Substitutions in a minibinder against a Fictibacillus DUF1722 protein

Our target was the DUF1722 domain-containing protein from Fictibacillus.

Target sequence: MKKQAQQLWTIQKYNVMAKGYAHYKEVQGLLREASAEEDFAAVIEKIQYFEQLKYEKKAVINTLEHIWGYFKKQAEVEEKEAFFAALEEYRKNGDDFSSKPPAAPVSALHKLLEKYPSSYLEKSAFLKENLADDKLLCQP

Starting minibinder: MTMSAETRDLLEQVIDLMFIIDAGDDDPEVRAARARYARAADRAIELARRDGDDELLDDLERAKRHIPNPSDGEADEVKERLMERFERDVEAAQ

In silico complex, binder last:
Amino acid sequence: MKKQAQQLWTIQKYNVMAKGYAHYKEVQGLLREASAEEDFAAVIEKIQYFEQLKYEKKAVINTLEHIWGYFKKQAEVEEKEAFFAALEEYRKNGDDFSSKPPAAPVSALHKLLEKYPSSYLEKSAFLKENLADDKLLCQP
Amino acid sequence: MTMSAETRDLLEQVIDLMFIIDAGDDDPEVRAARARYARAADRAIELARRDGDDELLDDLERAKRHIPNPSDGEADEVKERLMERFERDVEAAQ
């Protein structure tokens, strides 16, 4: 079960972080303590529990800034400005709790990921579950 | 080429420790885990160099330079490369 727990954490880390930094730290602590198969089963169950929570605005902002870190050395000035403008709009006007992360900053991260691929981020459910560009919303 | 059992065990230890350490965390348990990480990486580097495994050597040296934290994408990329290498080697050994 160790590899299953590690694989799930790779997929869900940023989802859990975006729902609460304390939740992220709790899972990380459980992984640090885990040694037996039942410990890793408990890690999986905890991650799955946190997946069902709503996103929290402060945690989402923190998570978006961490993901931005993957691109900060490669991104052009215009790409940086676009991301942080979308982030600032969300900071000012976003809901405190939501079932979905904010579309604009996530869309900016998707464009960055298309241009600067990351095999780690491509596995992340936080980005992958929101990869679906809603072409119906963008069509005339 | 499959790696030796000793190298494989060390690589697994490095990967496991990358899941539990955070460079920004001053918790004594995390600090001890970082120390174990450094020792495991050093031994794995020694074996990779001896075996002429330049790709693994480069990735392990990157892992040492880029200790995991939430804002270091380079650390996450190298962890992913090490995990893929480990899984390939386990599959080939079956």
């Amino acid at each position: 079960m160790k590899k299953q727990a590690q694989q799930l954490w790779t997929i869900q880390k940023y989802n859990v972080m975006a729902k609460g930094y304390a939740h992220y730290k709790e899972v990380q602590g459980l992984l640090r303590e885990a040694s037996a198969e039942e410990d890793f089963a408990a890690v999986i169950e905890k991650i799955q529990y946190f997946e069902q929570l709503k996103y929290e605005k402060k945690a989402v902002i923190n998570t978006l800034e961490h993901i931005w870190g993957y691109f900060k050395k490669q991104a052009e000035v215009e790409e940086k400005e676009a991301f942080f403008a979308a982030l600032e709009e969300y900071r000012k006007n976003g809901d405190d709790f939501s079932s979905k992360p904010p579309a604009a900053p996530v869309s900016a991260l998707h464009k960055l990921l298309e241009k600067y691929p990351s095999s780690y981020l491509e596995k992340s459910a936080f980005l992958k579950e929101n990869l679906a560009d809603d072409k119906l919303l963008c069509q005339p | 080429m499959t790696m030796s059992a000793e190298t494989r065990d060390l690589l697994e230890q490095v990967i496991d420790l990358m899941f539990i350490i955070d460079a920004g965390d001053d918790d004594p348990e995390v600090r001890a885990a970082r120390a174990r990480y450094a020792r495991a990486a050093d031994r794995a580097i020694e074996l990779a160099r001896r075996d002429g495994d330049d790709e693994l050597l480069d990735d392990l040296e990157r892992a040492k330079r880029h200790i995991p934290n939430p804002s270091d994408g380079e650390a996450d990329e190298v962890k992913e490369r090490l995990m893929e290498r480990f899984e390939r080697d386990v599959e080939a050994a079956q």

Every structure and every effect on binding described here was predicted by computation, not measured.

Round one, D9A+R36E, ranked lower than the starting design, our initial baseline. Binder positions 9, in helix 1, and 36, in helix 2, had no consistent hold on the target before or after, so the contacts left this result unexplained.

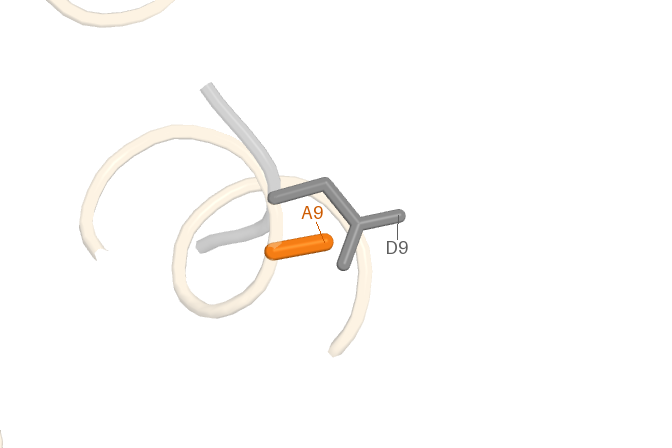
D9A, with no target residue near enough to draw; close-ups show old side chains in gray, new ones in orange and target residues in blue. Here and below, any dashes link polar atoms that lie close in one sampled model; the description keeps to bonds found in a majority of the models.

Round two tried D76E+E77K in helix 4 and came out far behind in the prediction. The longer glutamate at 76 kept the salt bridge to target K13 but lost the hydrogen bond to target Y70. The lysine at 77 leaned on that tyrosine and gave up a hydrogen bond to target S118. Either loss could have mattered.

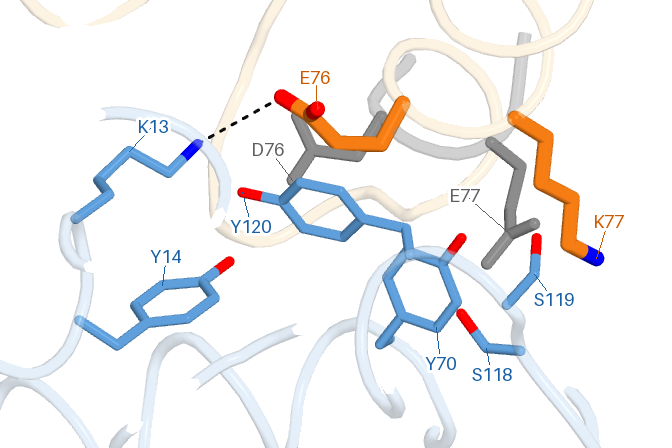
D76E+E77K with target K13, Y14, Y70, S118, S119 and Y120.

In round three, V30W+S71Y underperformed in silico. The tryptophan in helix 2 touched target Q28 as well as R32, which the valine already reached. The loop tyrosine rested against target H66 without the serine's hydrogen bond. Extra bulk may have been a poor exchange for a well-placed polar group.

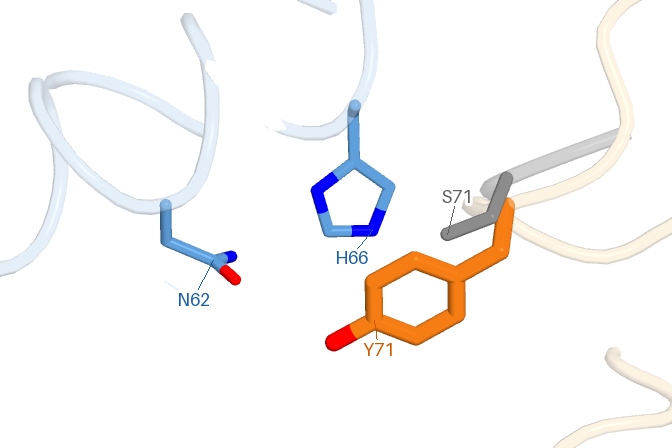
S71Y beside target N62 and H66.

Round four, D16R+S71N, was predicted to be very damaging, and the binder could not be placed reliably. Binder D16, in helix 1, had formed a salt bridge with target K2 and a hydrogen bond with Q6. An arginine there would face a like charge, a plausible problem, although S71N also altered the partner of target H66.

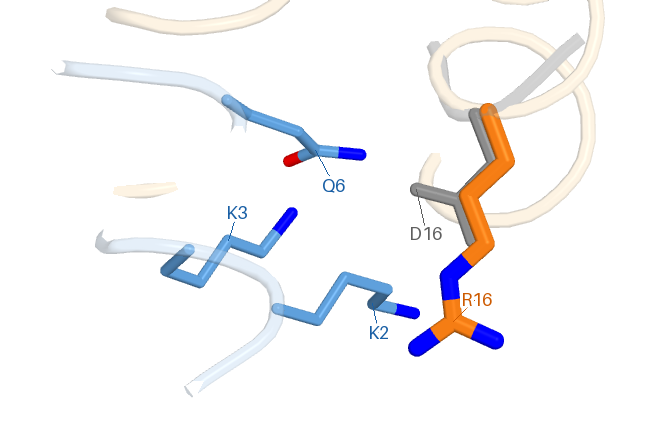
D16R laid onto the earlier design's pose, with target K2, K3 and Q6.

E12D+K79Y, in round five, ranked far lower and also gave no trustworthy complex. Binder E12 had reached from helix 1 to target K2, while binder K79 in helix 4 only grazed target Y120. Aspartate might have been too short for the salt bridge, or tyrosine too bulky for its surroundings.

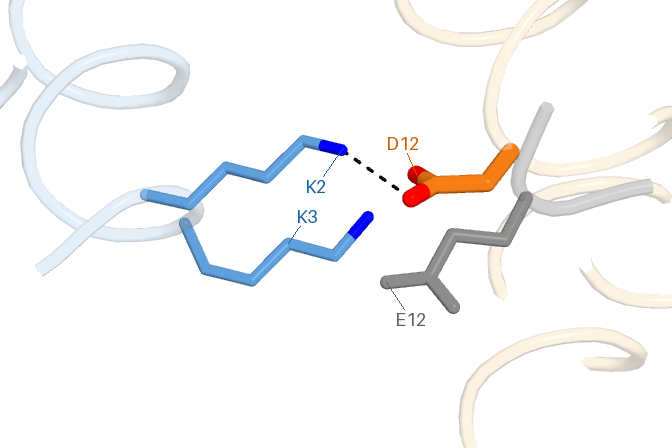
E12D near target K2 and K3.

Round six brought I20L+E84R, which came out behind in the prediction. Leucine in helix 1 preserved the isoleucine's contact with target L31 and R32 and added a backbone hydrogen bond to R32. In helix 4, the new arginine put a positive charge near target K123, so repulsion was a possible cost.

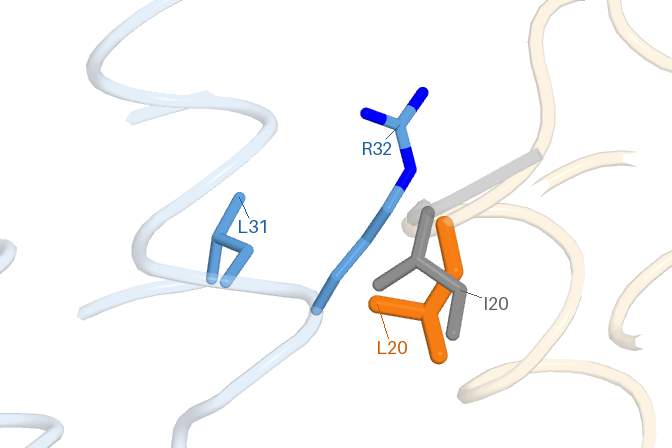
I20L against target L31 and R32.

In round seven, I20D+E84Q underperformed badly in silico, leaving the binder's position uncertain. Binder E84 had been only marginally involved, whereas I20 had nestled against target L31 and R32. I would suspect the charge placed beside that leucine, though the pair could not prove it.

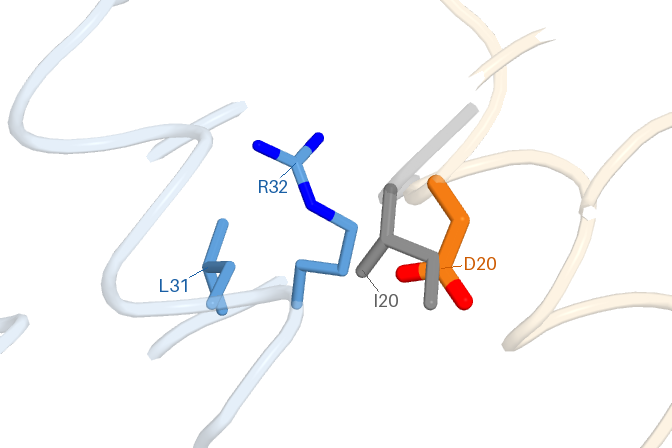
I20D with target L31 and R32.

Round eight, V30E+E87W, came out ahead in the prediction. Binder position 30 exchanged its contact with target R32 for a salt bridge to K25 and a hydrogen bond to Q28. In helix 4, E87 had only brushed target K3, but tryptophan lay against K2 and K3 and hydrogen-bonded to Q6. A broad ring suits the hydrocarbon stems of lysines, and its NH can donate to glutamine.

Binder D22 and D25 also gained hydrogen bonds to target Y24 and Y21, respectively, while binder D16 lost its bond to target Q6. Both substitutions went into the new baseline.

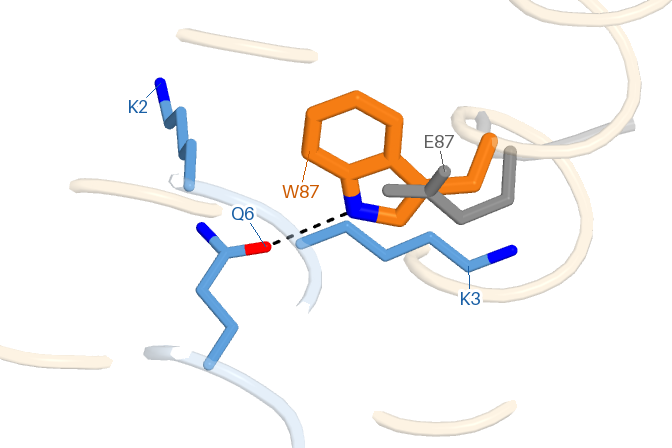
E87W with target K2, K3 and Q6, the old binder laid onto the new pose.

Round nine tested D76F+W87E, which ranked lower than that baseline. The binder shifted, and the phenylalanine settled against target S119, Y120 and K123, abandoning the aspartate's bonds to K13 and Y70. Glutamate at 87 formed a salt bridge with target K3 but lost the ring's wider contact. Both changes may have contributed.

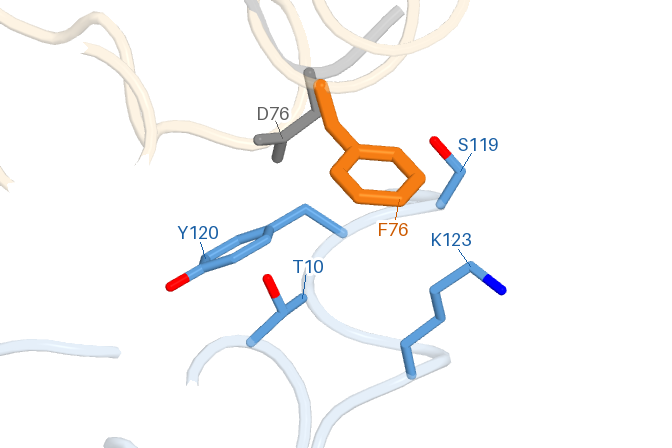
D76F with target T10, S119, Y120 and K123, the old binder laid onto the new pose.

D16E+I20S, in round ten, was predicted to be severely damaging. The glutamate kept the salt bridge to target K2. Serine, however, held target R32 only through a backbone hydrogen bond, and the isoleucine's nonpolar contact with L31 and R32 vanished. That seemed the likelier cause.

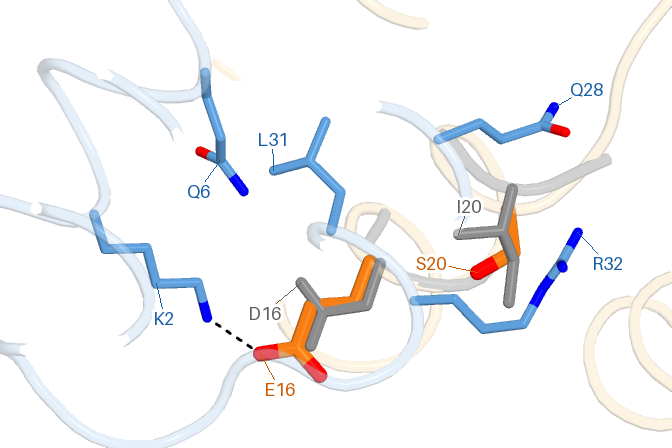
D16E+I20S with target K2, Q6, Q28, L31 and R32.

Round eleven, D25G+P70D, was predicted to be tolerated, ranking about level, and the baseline stayed. These loop substitutions removed binder D25's bonds to target Y21 and K25, along with the proline's contact with target H66. Binder D22 picked up target K25 and Q28, which perhaps compensated.

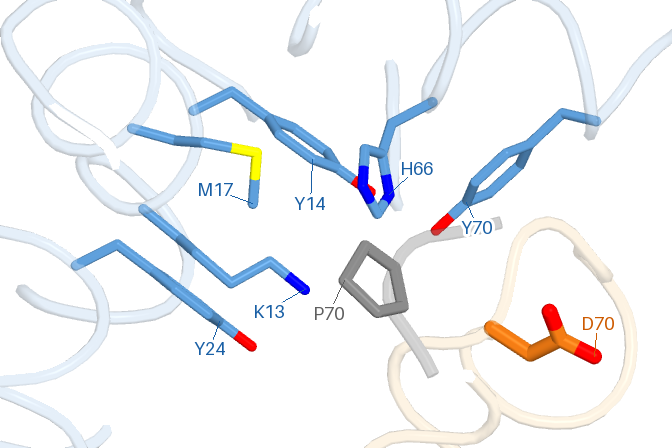
P70D among target K13, Y14, M17, Y24, H66 and Y70.

In round twelve, F19M+D25N underperformed in silico. Methionine in helix 1 still met target Q6 and W9, though a flexible chain may fit there less well than a ring. Asparagine only skimmed target Y21 and K25, and binder D27 and E30 lost their salt bridges to that lysine too.

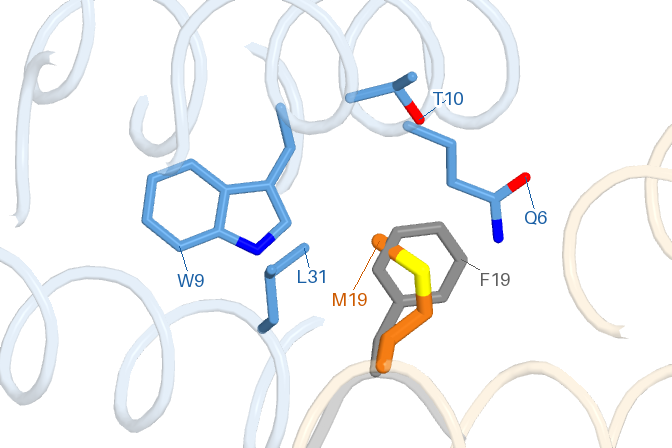
F19M beside target Q6, W9, T10 and L31.

Round thirteen, D16E+D72F, ranked lower. Glutamate again kept the salt bridge to target K2, and binder loop position 72 had no lasting partner in either form. Farther away, binder D27 lost target K25 and binder E30 lost target Q28, but the substituted residues' own contacts offered no explanation.

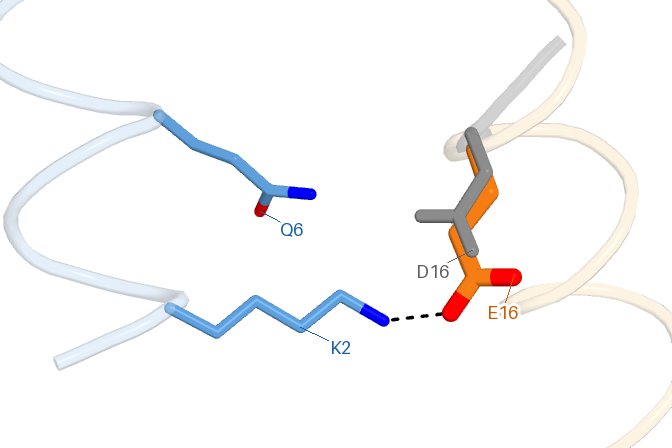
D16E with target K2 and Q6.

D25S+G73M came out behind in the prediction in round fourteen. Methionine in helix 4 leaned on target Y70, which glycine had scarcely reached. Serine let go of target Y21 and K25, and binder E30 lost its bonds to target K25 and Q28. Since D25G had been tolerated alongside P70D, losing the aspartate was probably not the whole story.

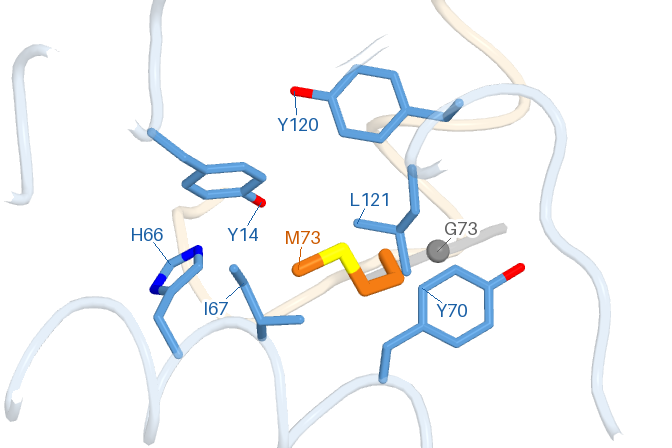
G73M with target Y14, H66, I67, Y70, Y120 and L121.

Round fifteen, I20T+D76L, ranked far lower. The smaller threonine stayed against target R32 but no longer reached L31. Leucine at 76 still touched target Y70 and Y120, yet could not bond to K13 or the Y70 hydroxyl. The pair apparently cost nonpolar contact at one site and polar contact at the other.

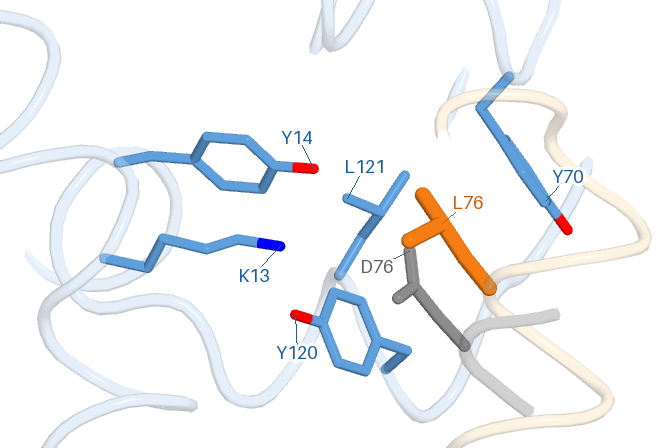
D76L with target K13, Y14, Y70, Y120 and L121.

In round sixteen, D76N+E80A outperformed the baseline in silico. Asparagine gave up the salt bridge but hydrogen-bonded to target K13, Y14 and Y70, while staying against Y70 and Y120. Its amide is about the size of aspartate's carboxylate and can both donate and accept, which may suit this cluster of lysine and tyrosines.

Alanine at 80, a turn along helix 4, surrendered a hydrogen bond to target T10 and a salt bridge to K123. Elsewhere, binder D16 and S71 regained hydrogen bonds to target Q6 and H66, respectively. Neither substitution could be credited alone, and both were kept.

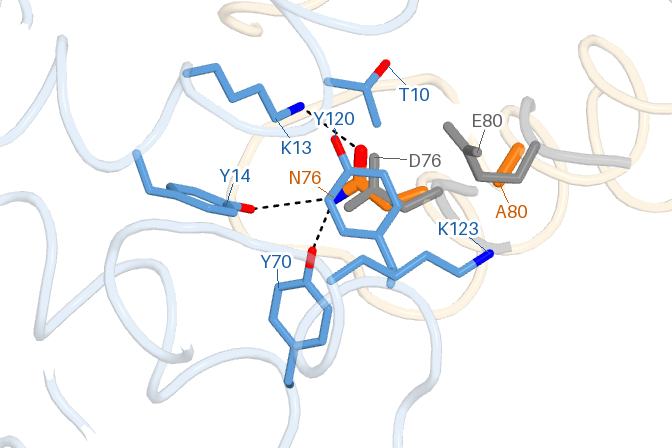
D76N+E80A with target T10, K13, Y14, Y70, Y120 and K123.

The best design overall therefore carried V30E+D76N+E80A+E87W. It ranked far higher than the start, with a confidently predicted interface.

Final minibinder: MTMSAETRDLLEQVIDLMFIIDAGDDDPEERAARARYARAADRAIELARRDGDDELLDDLERAKRHIPNPSDGEANEVKARLMERFWRDVEAAQ

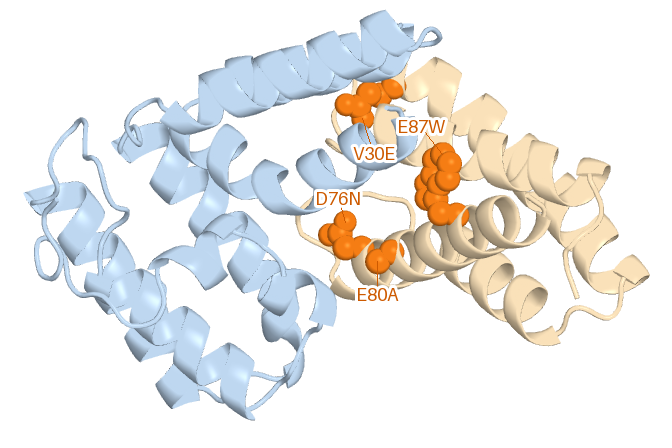
The whole final complex, with the target pale blue, the binder pale orange and side chains that differ from the start as orange spheres.

So what did this target want? Substitutions always came in pairs, so each preference is an inference. In binder helix 1, the predictions favored acids at 12 and 16 facing target K2, phenylalanine at 19 against target W9, and isoleucine at 20 by target L31 and R32. In the following loop and helix 2, they favored acidic partners for target K25, notably glutamate at 30, while serine at 71 suited target H66.

In helix 4, they favored a short polar residue at 76, best of all asparagine, among target K13, Y14 and Y70. Glutamate at 77 served target S118 and S119, alanine sufficed at 80, and tryptophan at 87 covered target K2, K3 and Q6. The predictions argued against positive charges facing the target's lysines, small or polar residues at binder position 20, and longer or purely hydrophobic side chains at 76.